Engineer: The binder covers a surface of helix, strand and adjoining loops on a bacterial flavodoxin-like fold domain-containing protein.

The target is MLLTVFNGSPRGRASNTACLLEPFLEGFSETAGNAYELHYLAREKELEEHIRAFSEAECALWAFPLYTDCMPWAVKNFIEALAPFCGRQSNPSLGFLIHSGFPESLHSHNLKRYLEKLASRLGCPLIGTVIKGGSEGIREQPPAMTRALFRRMRELGQVFGRSGGFDPVLTARLAQPVRFSVWKLPVARIGLKMAELMYWNRMLKGNGAYEKRFARPYSQDNAEE

The starting nanobody is EVQLVESGGGVVQPGGSLRLSCVASRIDVESVDMAWYRQTPGNQRDWLATILKSGSTNYADSVKGRFTVSRDNAKNTVYLQMNSLRPEDTALYYCRDQHDSYWGQGTLVTVSS

A model of the two together, with the target as the first chain:
């Protein structure tokens, strides 16, 4: 199958998003008859080609970072540009690969609900959502710290290539904090543990406010602004 | 900007063969994944074949066993060898860097008796 990939990172090819996609697409391409094409949403002058690629796709993967509970500007722009395609029967199935600097999975609940609503309003069958926490500085980390992560991304791509879906066990592992790779760095371990606790407590206190921050796509509440 | 120049198209009889060439500039064809597409008038571009930077190849079912993608890194060129050509292979053929949105003018292949 041809997989149409949208990289929504502001940093394009130099992004942590690209670092995660590379082993995934390698694993995906191991299945005979699979191919991908990649589009960088940060290249705003190419928006018409991004729209065309979406409109012609059968299967699409959107990959982007999450910044302080917000998606990148280029991804928001793309969503808005796709409004005329809402409810088309020929719209692609959608998968999402999201990463965050924080190592917890509670962002994932509200984000998954938002992405489910987005796919539904577009009229795109949802393949699933993979969320990887603790992704800051992946490109700057030594290979020994990232080898297991990239192997898991490759395996996730291999399963996606064979089945058209995300492996649930690998998805769950990617959502968990990176404990073994940072365990050998005591200062980083303490910092990640504290961030995990603080983030968890914040999510529990702010569930309602957090849900409003991921306002319903194409909802009337957004139109008032 | 990356530039890709397709050539080697022409008119051929059914069952014939053609070799398409794609000369790249401003990228090394060995450092990226390169692909071939084709388009008939009024239709979408169809993916045909990919050569990964690793050298591994993948093909669409419609061309598997008839088409072969290869590259020559010294000439910075990607090839599509097309054998056992059929009238339905008549199209405009494009090469692409799989990390780029650029579509060149392509090279026309006509298969007619």
């Amino acid at each position: 199958m041809l997989l149409t990939v949208f990289n929504g990172s502001p940093r394009g090819r130099a992004s942590n998003t690209a670092c995660l996609l590379e082993p995934f697409l390698e694993g995906f391409s191991e299945t005979a008859g699979n191919a991908y094409e990649l589009h960088y949403l940060a290249r705003e002058k190419e928006l018409e080609e991004h729209i065309r690629a979406f409109s012609e796709a059968e299967c699409a993967l959107w990959a982007f970072p999450l910044y302080t509970d917000c998606m990148p500007w280029a991804v928001k722009n793309f969503i808005e540009a796709l409004a005329p395609f809402c409810g088309r029967q020929s719209n692609p199935s959608l998968g999402f690969l999201i990463h965050s600097g924080f190592p917890e999975s509670l962002h994932s609940h509200n984000l998954k609900r938002y992405l489910e609503k987005l796919a539904s309003r577009l009229g795109c069958p949802l393949i699933g959502t993979v969320i990887k926490g603790g992704s800051e500085g992946i490109r700057e980390q030594p290979p020994a710290m990232t080898r297991a992560l990239f192997r898991r991304m490759r395996e996730l791509g291999q399963v996606f290539g064979r089945s058209g879906g995300f492996d649930p066990v690998l998805t769950a592992r990617l959502a968990q904090p990176v404990r073994f790779s940072v365990w050998k760095l005591p200062v980083a371990r303490i910092g990640l543990k504290m961030a995990e606790l603080m983030y968890w407590n914040r999510m529990l206190k702010g569930n309602g406010a957090y849900e409003k921050r991921f306002a319903r796509p194409y909802s009337q509440d957004n139109a008032e602004e | 900007e990356v530039q890709l120049v397709e050539s080697g198209g022409g008119v051929v009889q059914p069952g014939g063969s053609l070799r398409l060439s794609c000369v790249a500039s401003r990228i090394d064809v060995e450092s990226v994944d390169m692909a071939w597409y084709r388009q008939t008038p009024g239709n979408q571009r169809d993916w045909l074949a990919t050569i990964l930077k690793s050298g591994s190849t993948n093909y669409a079912d419609s061309v598997k066993g008839r088409f072969t993608v290869s590259r020559d890194n010294a000439k910075n060129t990607v090839y599509l060898q097309m054998n056992s050509l059929r009238p339905e292979d008549t199209a405009l053929y494009y090469c692409r860097d799989q990390h780029d949105s650029y579509w060149g003018q392509g090279t026309l292949v006509t298969v007619s008796s």

Analyst: Every structure and outcome here comes from a computed prediction, with nothing measured in a lab. Numbering is sequential along each chain rather than by an antibody scheme, and all replacements are in the binder.

Engineer: The first trial pairs D100F with S101N in CDR3. How do they rate?

Analyst: Very harmful, by prediction. Binder Asp100 starts near the like-charged target Glu46, while binder Ser101 hydrogen-bonds to that glutamate and rests against it and target Glu49. The variant has no reliable pose, so I can't separate the two effects.

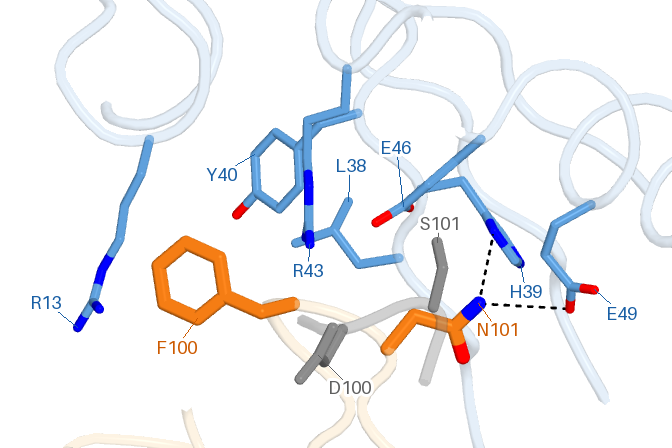
D100F and S101N near target Arg43, Glu46 and Glu49, with old side chains gray, new ones orange and target residues blue. Here and below, any dashes link polar atoms that lie close in one sampled model; some don't hold up in repeat predictions, and the text doesn't count them.

Engineer: Do D97E and D100R, both in CDR3, make a stronger binder or a weaker one?

Analyst: A much weaker one is predicted. Binder Asp97 only grazes target Arg13. Reversing the charge at binder position 100 might seem to suit target Glu46, but no dependable pose emerges to show new contacts.

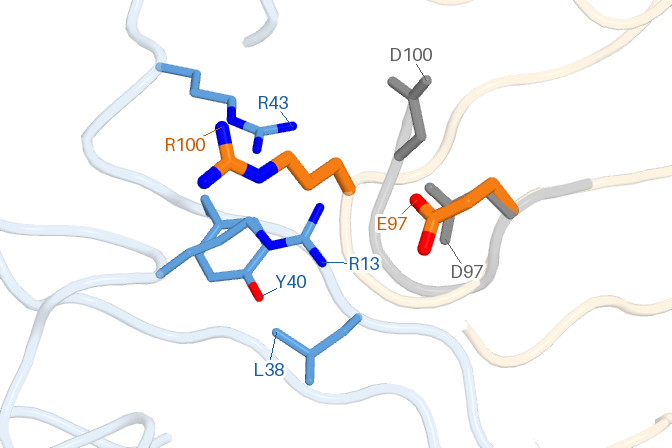
D97E and D100R laid onto the earlier design's pose, near target Arg13 and Arg43.

Engineer: What does S101I do alone?

Analyst: It sharply weakens predicted binding and leaves the pose uncertain. Isoleucine lacks the hydroxyl that bonds to target Glu46, and its branched bulk may fit poorly there.

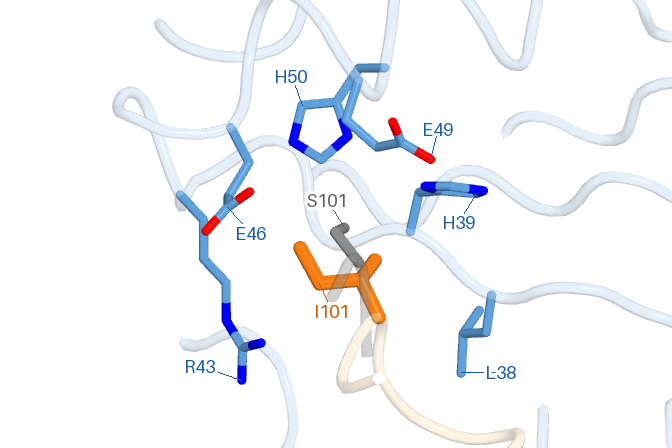
S101I near target Leu38, Glu46 and Glu49.

Engineer: Should I worry about D97N with S101D?

Analyst: Yes, binding is predicted to worsen greatly, with no trustworthy pose. Aspartate at binder position 101 could be repelled by target Glu46 and Glu49, though neutralizing binder Asp97 near target Arg13 may also contribute.

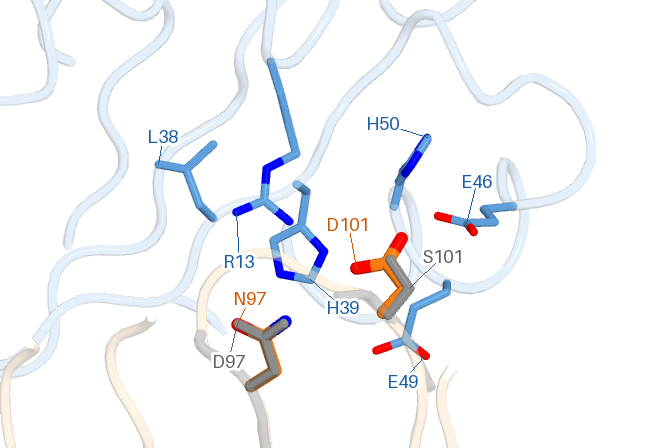
D97N and S101D laid onto the earlier design's pose, near target Arg13, Glu46 and Glu49.

Engineer: Does L52V in CDR2, with D100G, gain or lose affinity?

Analyst: It loses a great deal in the prediction. Binder Leu52 lies against target Ser29, which the shorter valine may not reach, and glycine could loosen CDR3. Without a settled pose, both ideas are speculative.

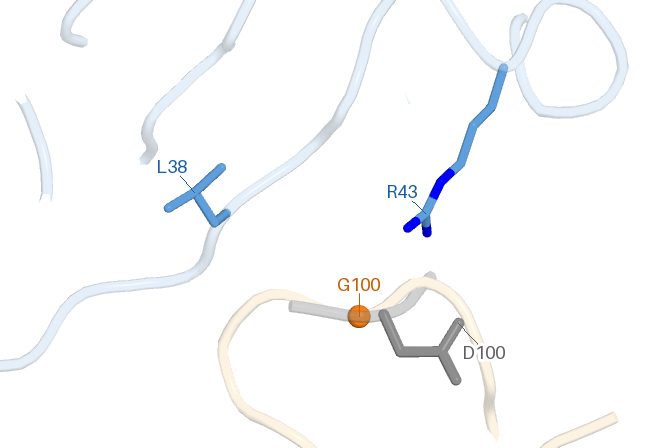
D100G laid onto the earlier design's pose, near target Leu38 and Arg43.

Engineer: How would you rate R96H, at the base of CDR3?

Analyst: Highly beneficial, by prediction, and it becomes the best design so far. Binder Arg96 brushes target Glu37, Leu38 and His39, while histidine brushes only Glu37. The larger changes are nearby: the backbone of binder Asp100 now bonds to target Arg43, and binder Ser101 bonds to the backbone of target Leu38 and leans on target Tyr40. Some contacts go, including the hydrogen bond from binder Tyr37 to target Glu37. I infer that the shorter side chain lets CDR3 settle differently.

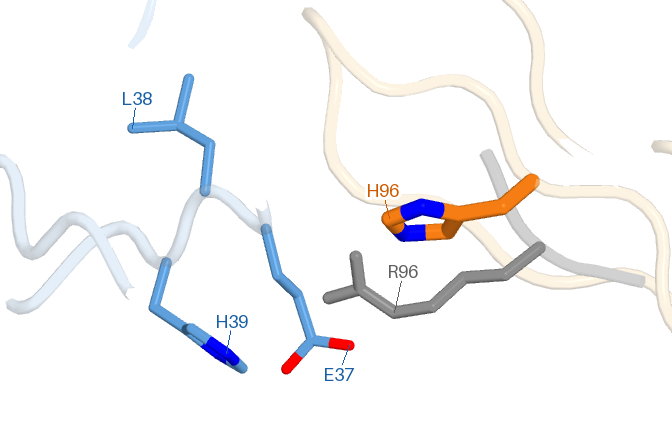
R96H beside target Glu37, Leu38 and His39.

Engineer: With His96 kept, is N58D in CDR2 stronger or weaker?

Analyst: Far weaker, as modelled. Binder Asn58 hydrogen-bonds to the target backbone at Ser29, Gly33 and Asn34. Aspartate keeps only the Gly33 bond and touches target Ala32. Unlike the amide, its carboxylate cannot donate hydrogen bonds to backbone carbonyls, which probably explains the loss.

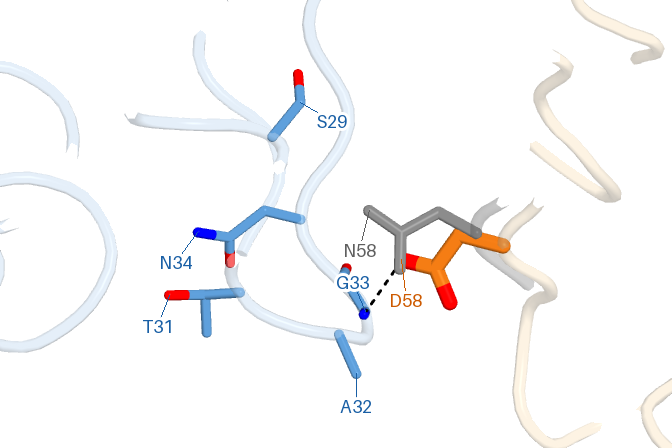
N58D beside target Ser29, Ala32, Gly33 and Asn34.

Engineer: What do K53N in CDR2 and S101D do together?

Analyst: They greatly weaken predicted binding, and no clear pose remains. Binder Lys53 forms a salt bridge with target Glu22, which asparagine cannot, and aspartate puts a charge where binder Ser101 meets target Leu38 and Tyr40. Either could be responsible.

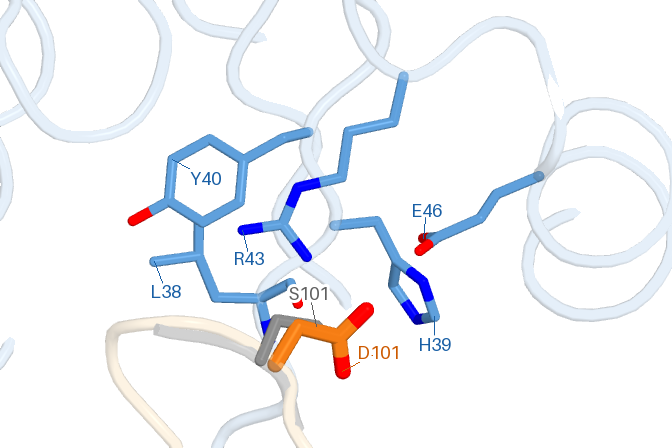
S101D laid onto the earlier design's pose, near target Leu38, Tyr40 and Arg43.

Engineer: Is D100L cause for concern?

Analyst: Yes, predicted binding falls steeply. In the best design so far, binder Asp100 forms a salt bridge with target Arg13. Leucine keeps the backbone bond to target Arg43 but merely rests against Arg13. Binder Lys53 gains a salt bridge to target Glu26, yet that apparently cannot make up for leaving Arg13 without this polar partner.

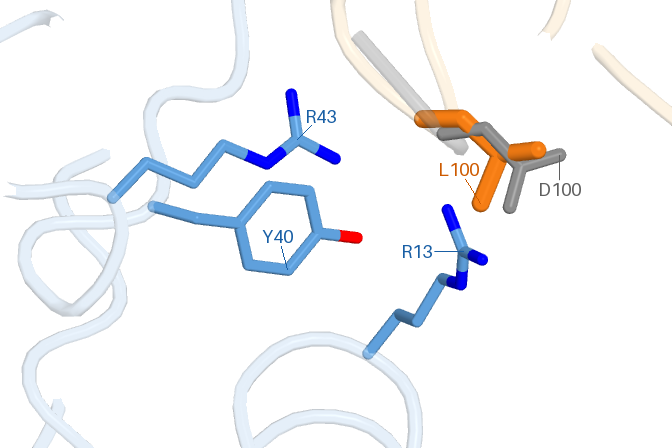
D100L near target Arg13, Tyr40 and Arg43.

Engineer: Does Y102V, at the end of CDR3, gain or lose affinity?

Analyst: Neither, by prediction, and it isn't carried forward. Binder Tyr102 only skims target Arg43, and valine makes no lasting contact, so the ring seems to contribute little.

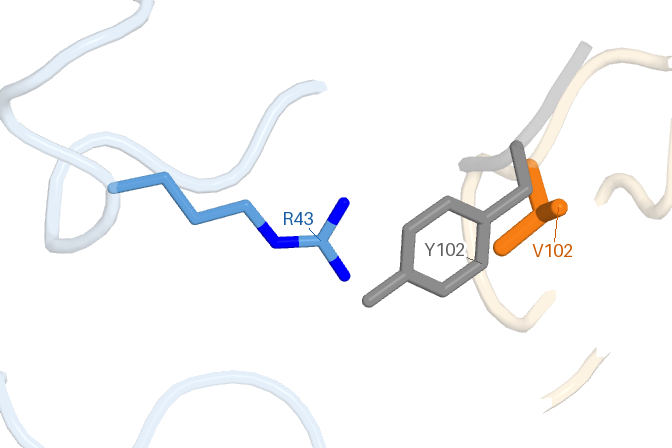
Y102V near target Arg43.

Engineer: How does S101G rate?

Analyst: It is predicted to be very harmful. Binder Ser101 bonds to the backbone of target Leu38, sits against target Tyr40 and bonds through its own backbone to target Arg43. Glycine only grazes Leu38 and Arg43, and binder Asp33 stops packing against target Tyr36. Having no side chain probably costs both packing and loop stiffness.

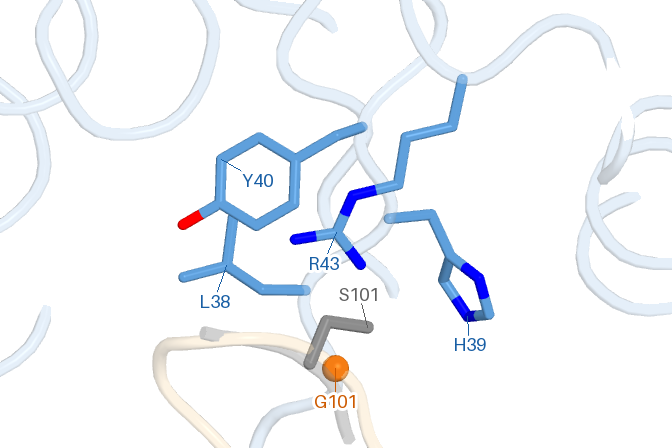
S101G near target Leu38, Tyr40 and Arg43.

Engineer: Is the CDR2 pair L52W and Y59N stronger or weaker than the best design so far?

Analyst: Much weaker in the prediction, with the pose unresolved. Tryptophan may be too large where binder Leu52 meets target Ser29. Binder Tyr59 has only a glancing contact with target Gly33, but its replacement could affect the nanobody's own structure.

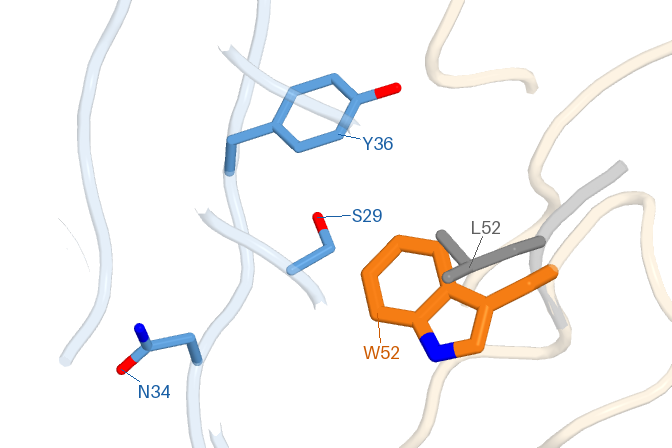
L52W near target Ser29, Asn34 and Tyr36.

Engineer: What do S54N in CDR2 and H99W in CDR3 do?

Analyst: They strengthen predicted binding, giving a new best design so far. Binder position 54 has no persistent target contact before or after. Binder His99 touches target Glu22 and hydrogen-bonds to target Tyr36. Tryptophan gives up that bond but spreads across target Ala18, Leu21, Glu22 and Leu38, keeping the backbone bond to target Tyr40. Binder Tyr37 also regains its bond to target Glu37, and binder Lys53 adds a salt bridge to target Glu26. Covering a largely nonpolar patch is a plausible reason, although neither replacement is tried alone.

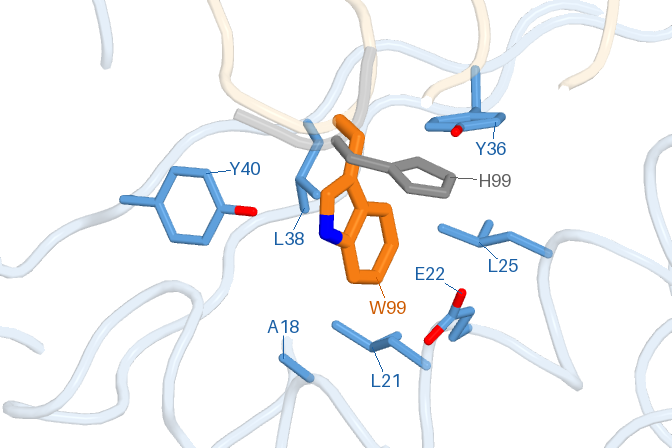
H99W among target Ala18, Leu21, Glu22, Tyr36 and Leu38.

Engineer: With Asn54 and Trp99 kept too, should I worry about D100L plus S101T?

Analyst: Yes, a large drop is predicted. Leucine again removes the salt bridge to target Arg13. Threonine contacts target Leu38 and Tyr40 and bonds to target Arg43, but loses serine's bond to the Leu38 backbone. D100L already fares badly alone, so threonine's share is unclear.

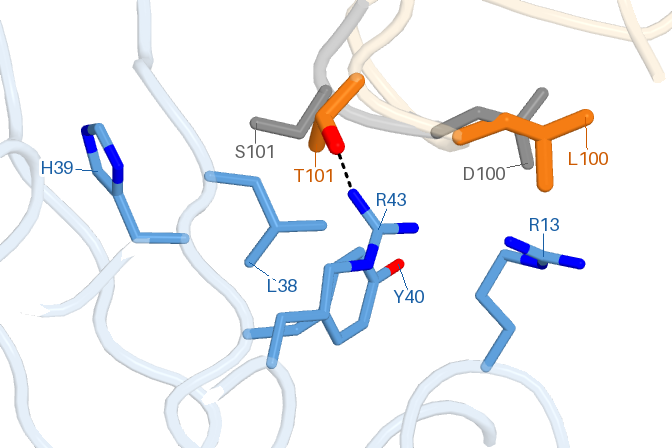
D100L and S101T near target Arg13, Leu38, Tyr40 and Arg43.

Engineer: Does D100N with S101A gain or lose affinity?

Analyst: It gains predicted affinity and becomes the best design so far. Binder Asn100 trades the salt bridge for a hydrogen bond to target Arg13 and still lies against it. Binder Ala101 loses the bond to target Leu38 but stays against target Tyr40, and both keep their backbone bonds to target Arg43. This suggests that charge and hydroxyl are dispensable together, though the contacts don't explain the gain.

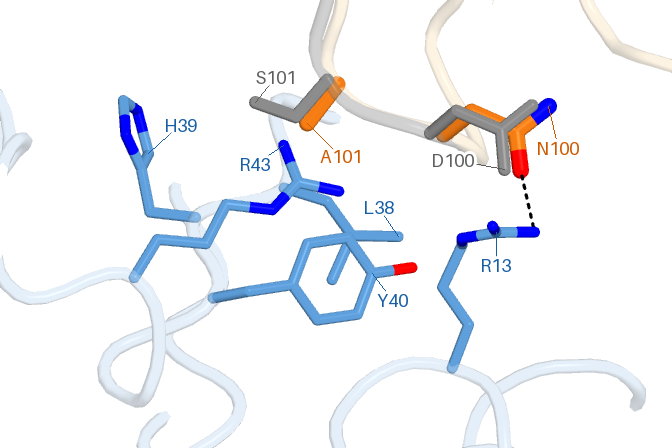
D100N and S101A near target Arg13, Leu38, Tyr40 and Arg43.

Engineer: Building on that design, how does L52F rate?

Analyst: Very harmful, by prediction. Phenylalanine touches target Ser29 just as leucine does. Binder Asn58 gains a bond to the backbone of target Thr31, while binder Asp33 loses its packing against target Tyr36. The ring may nudge the binder out of place, but these shifts hardly account for so large a loss.

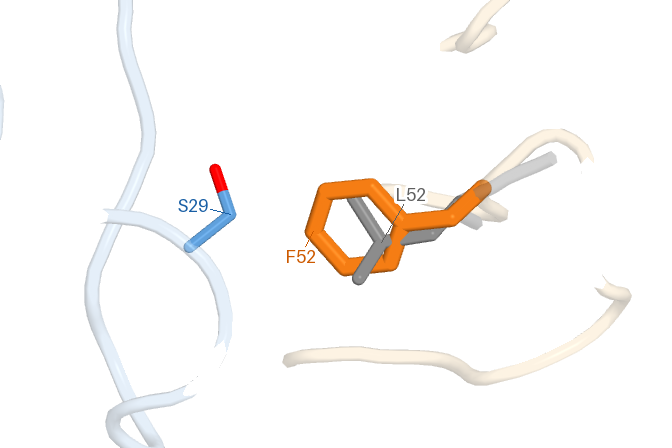
L52F beside target Ser29.

Engineer: Does T50K in CDR2 make a stronger binder or a weaker one?

Analyst: A far weaker one is predicted. Binder Thr50 only brushes target Ala35. Lysine presses against it and bonds to the backbone of target Asn34, but binder Asn58 loses its own bond there. Lysine may be displacing a useful neighbor while partly burying a charge.

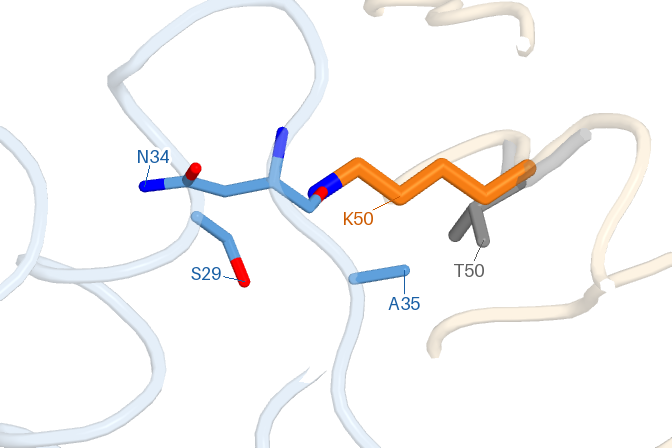
T50K near target Ser29, Asn34 and Ala35.

Engineer: Which design is best overall?

Analyst: The one carrying S54N, R96H, H99W, D100N and S101A. It is predicted to bind far better than the start, with a confidently modelled interface.

Its sequence is EVQLVESGGGVVQPGGSLRLSCVASRIDVESVDMAWYRQTPGNQRDWLATILKNGSTNYADSVKGRFTVSRDNAKNTVYLQMNSLRPEDTALYYCHDQWNAYWGQGTLVTVSS

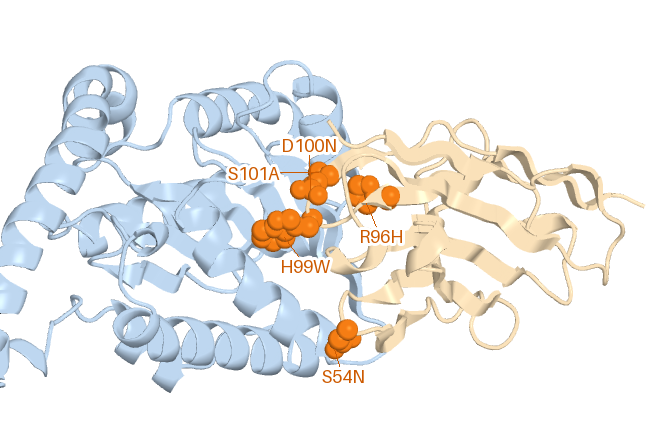
The final complex, with the target pale blue, the binder pale orange and side chains that differ from the start as orange spheres.

Engineer: So what does this target want from a binder?

Analyst: In CDR3, the predictions favor histidine over arginine at binder position 96. They favor a large aromatic at 99 against target Ala18, Glu22 and Leu38, a short polar side chain at 100 that bonds to target Arg13, and a small one at 101 against target Tyr40. Those last three preferences rest partly on paired replacements. The backbone of that stretch bonds to target Tyr40 and Arg43.

In CDR2, they favor leucine at binder position 52 against target Ser29 and an amide at 58 for the target backbone, and the best design keeps Lys53 paired with target Glu22 and Glu26. Around these, in positions the trials never vary, binder Asp33 and Gln98 hold target Tyr36, binder Tyr37 bonds to target Glu37, binder Arg45 pairs with target Glu49, and binder Trp47 covers target Leu2 and Gly33 through Ala35.

The predictions argue against lysine at binder position 50, aromatic bulk at 52, aspartate at 58, leucine at 100, and either glycine or isoleucine at 101.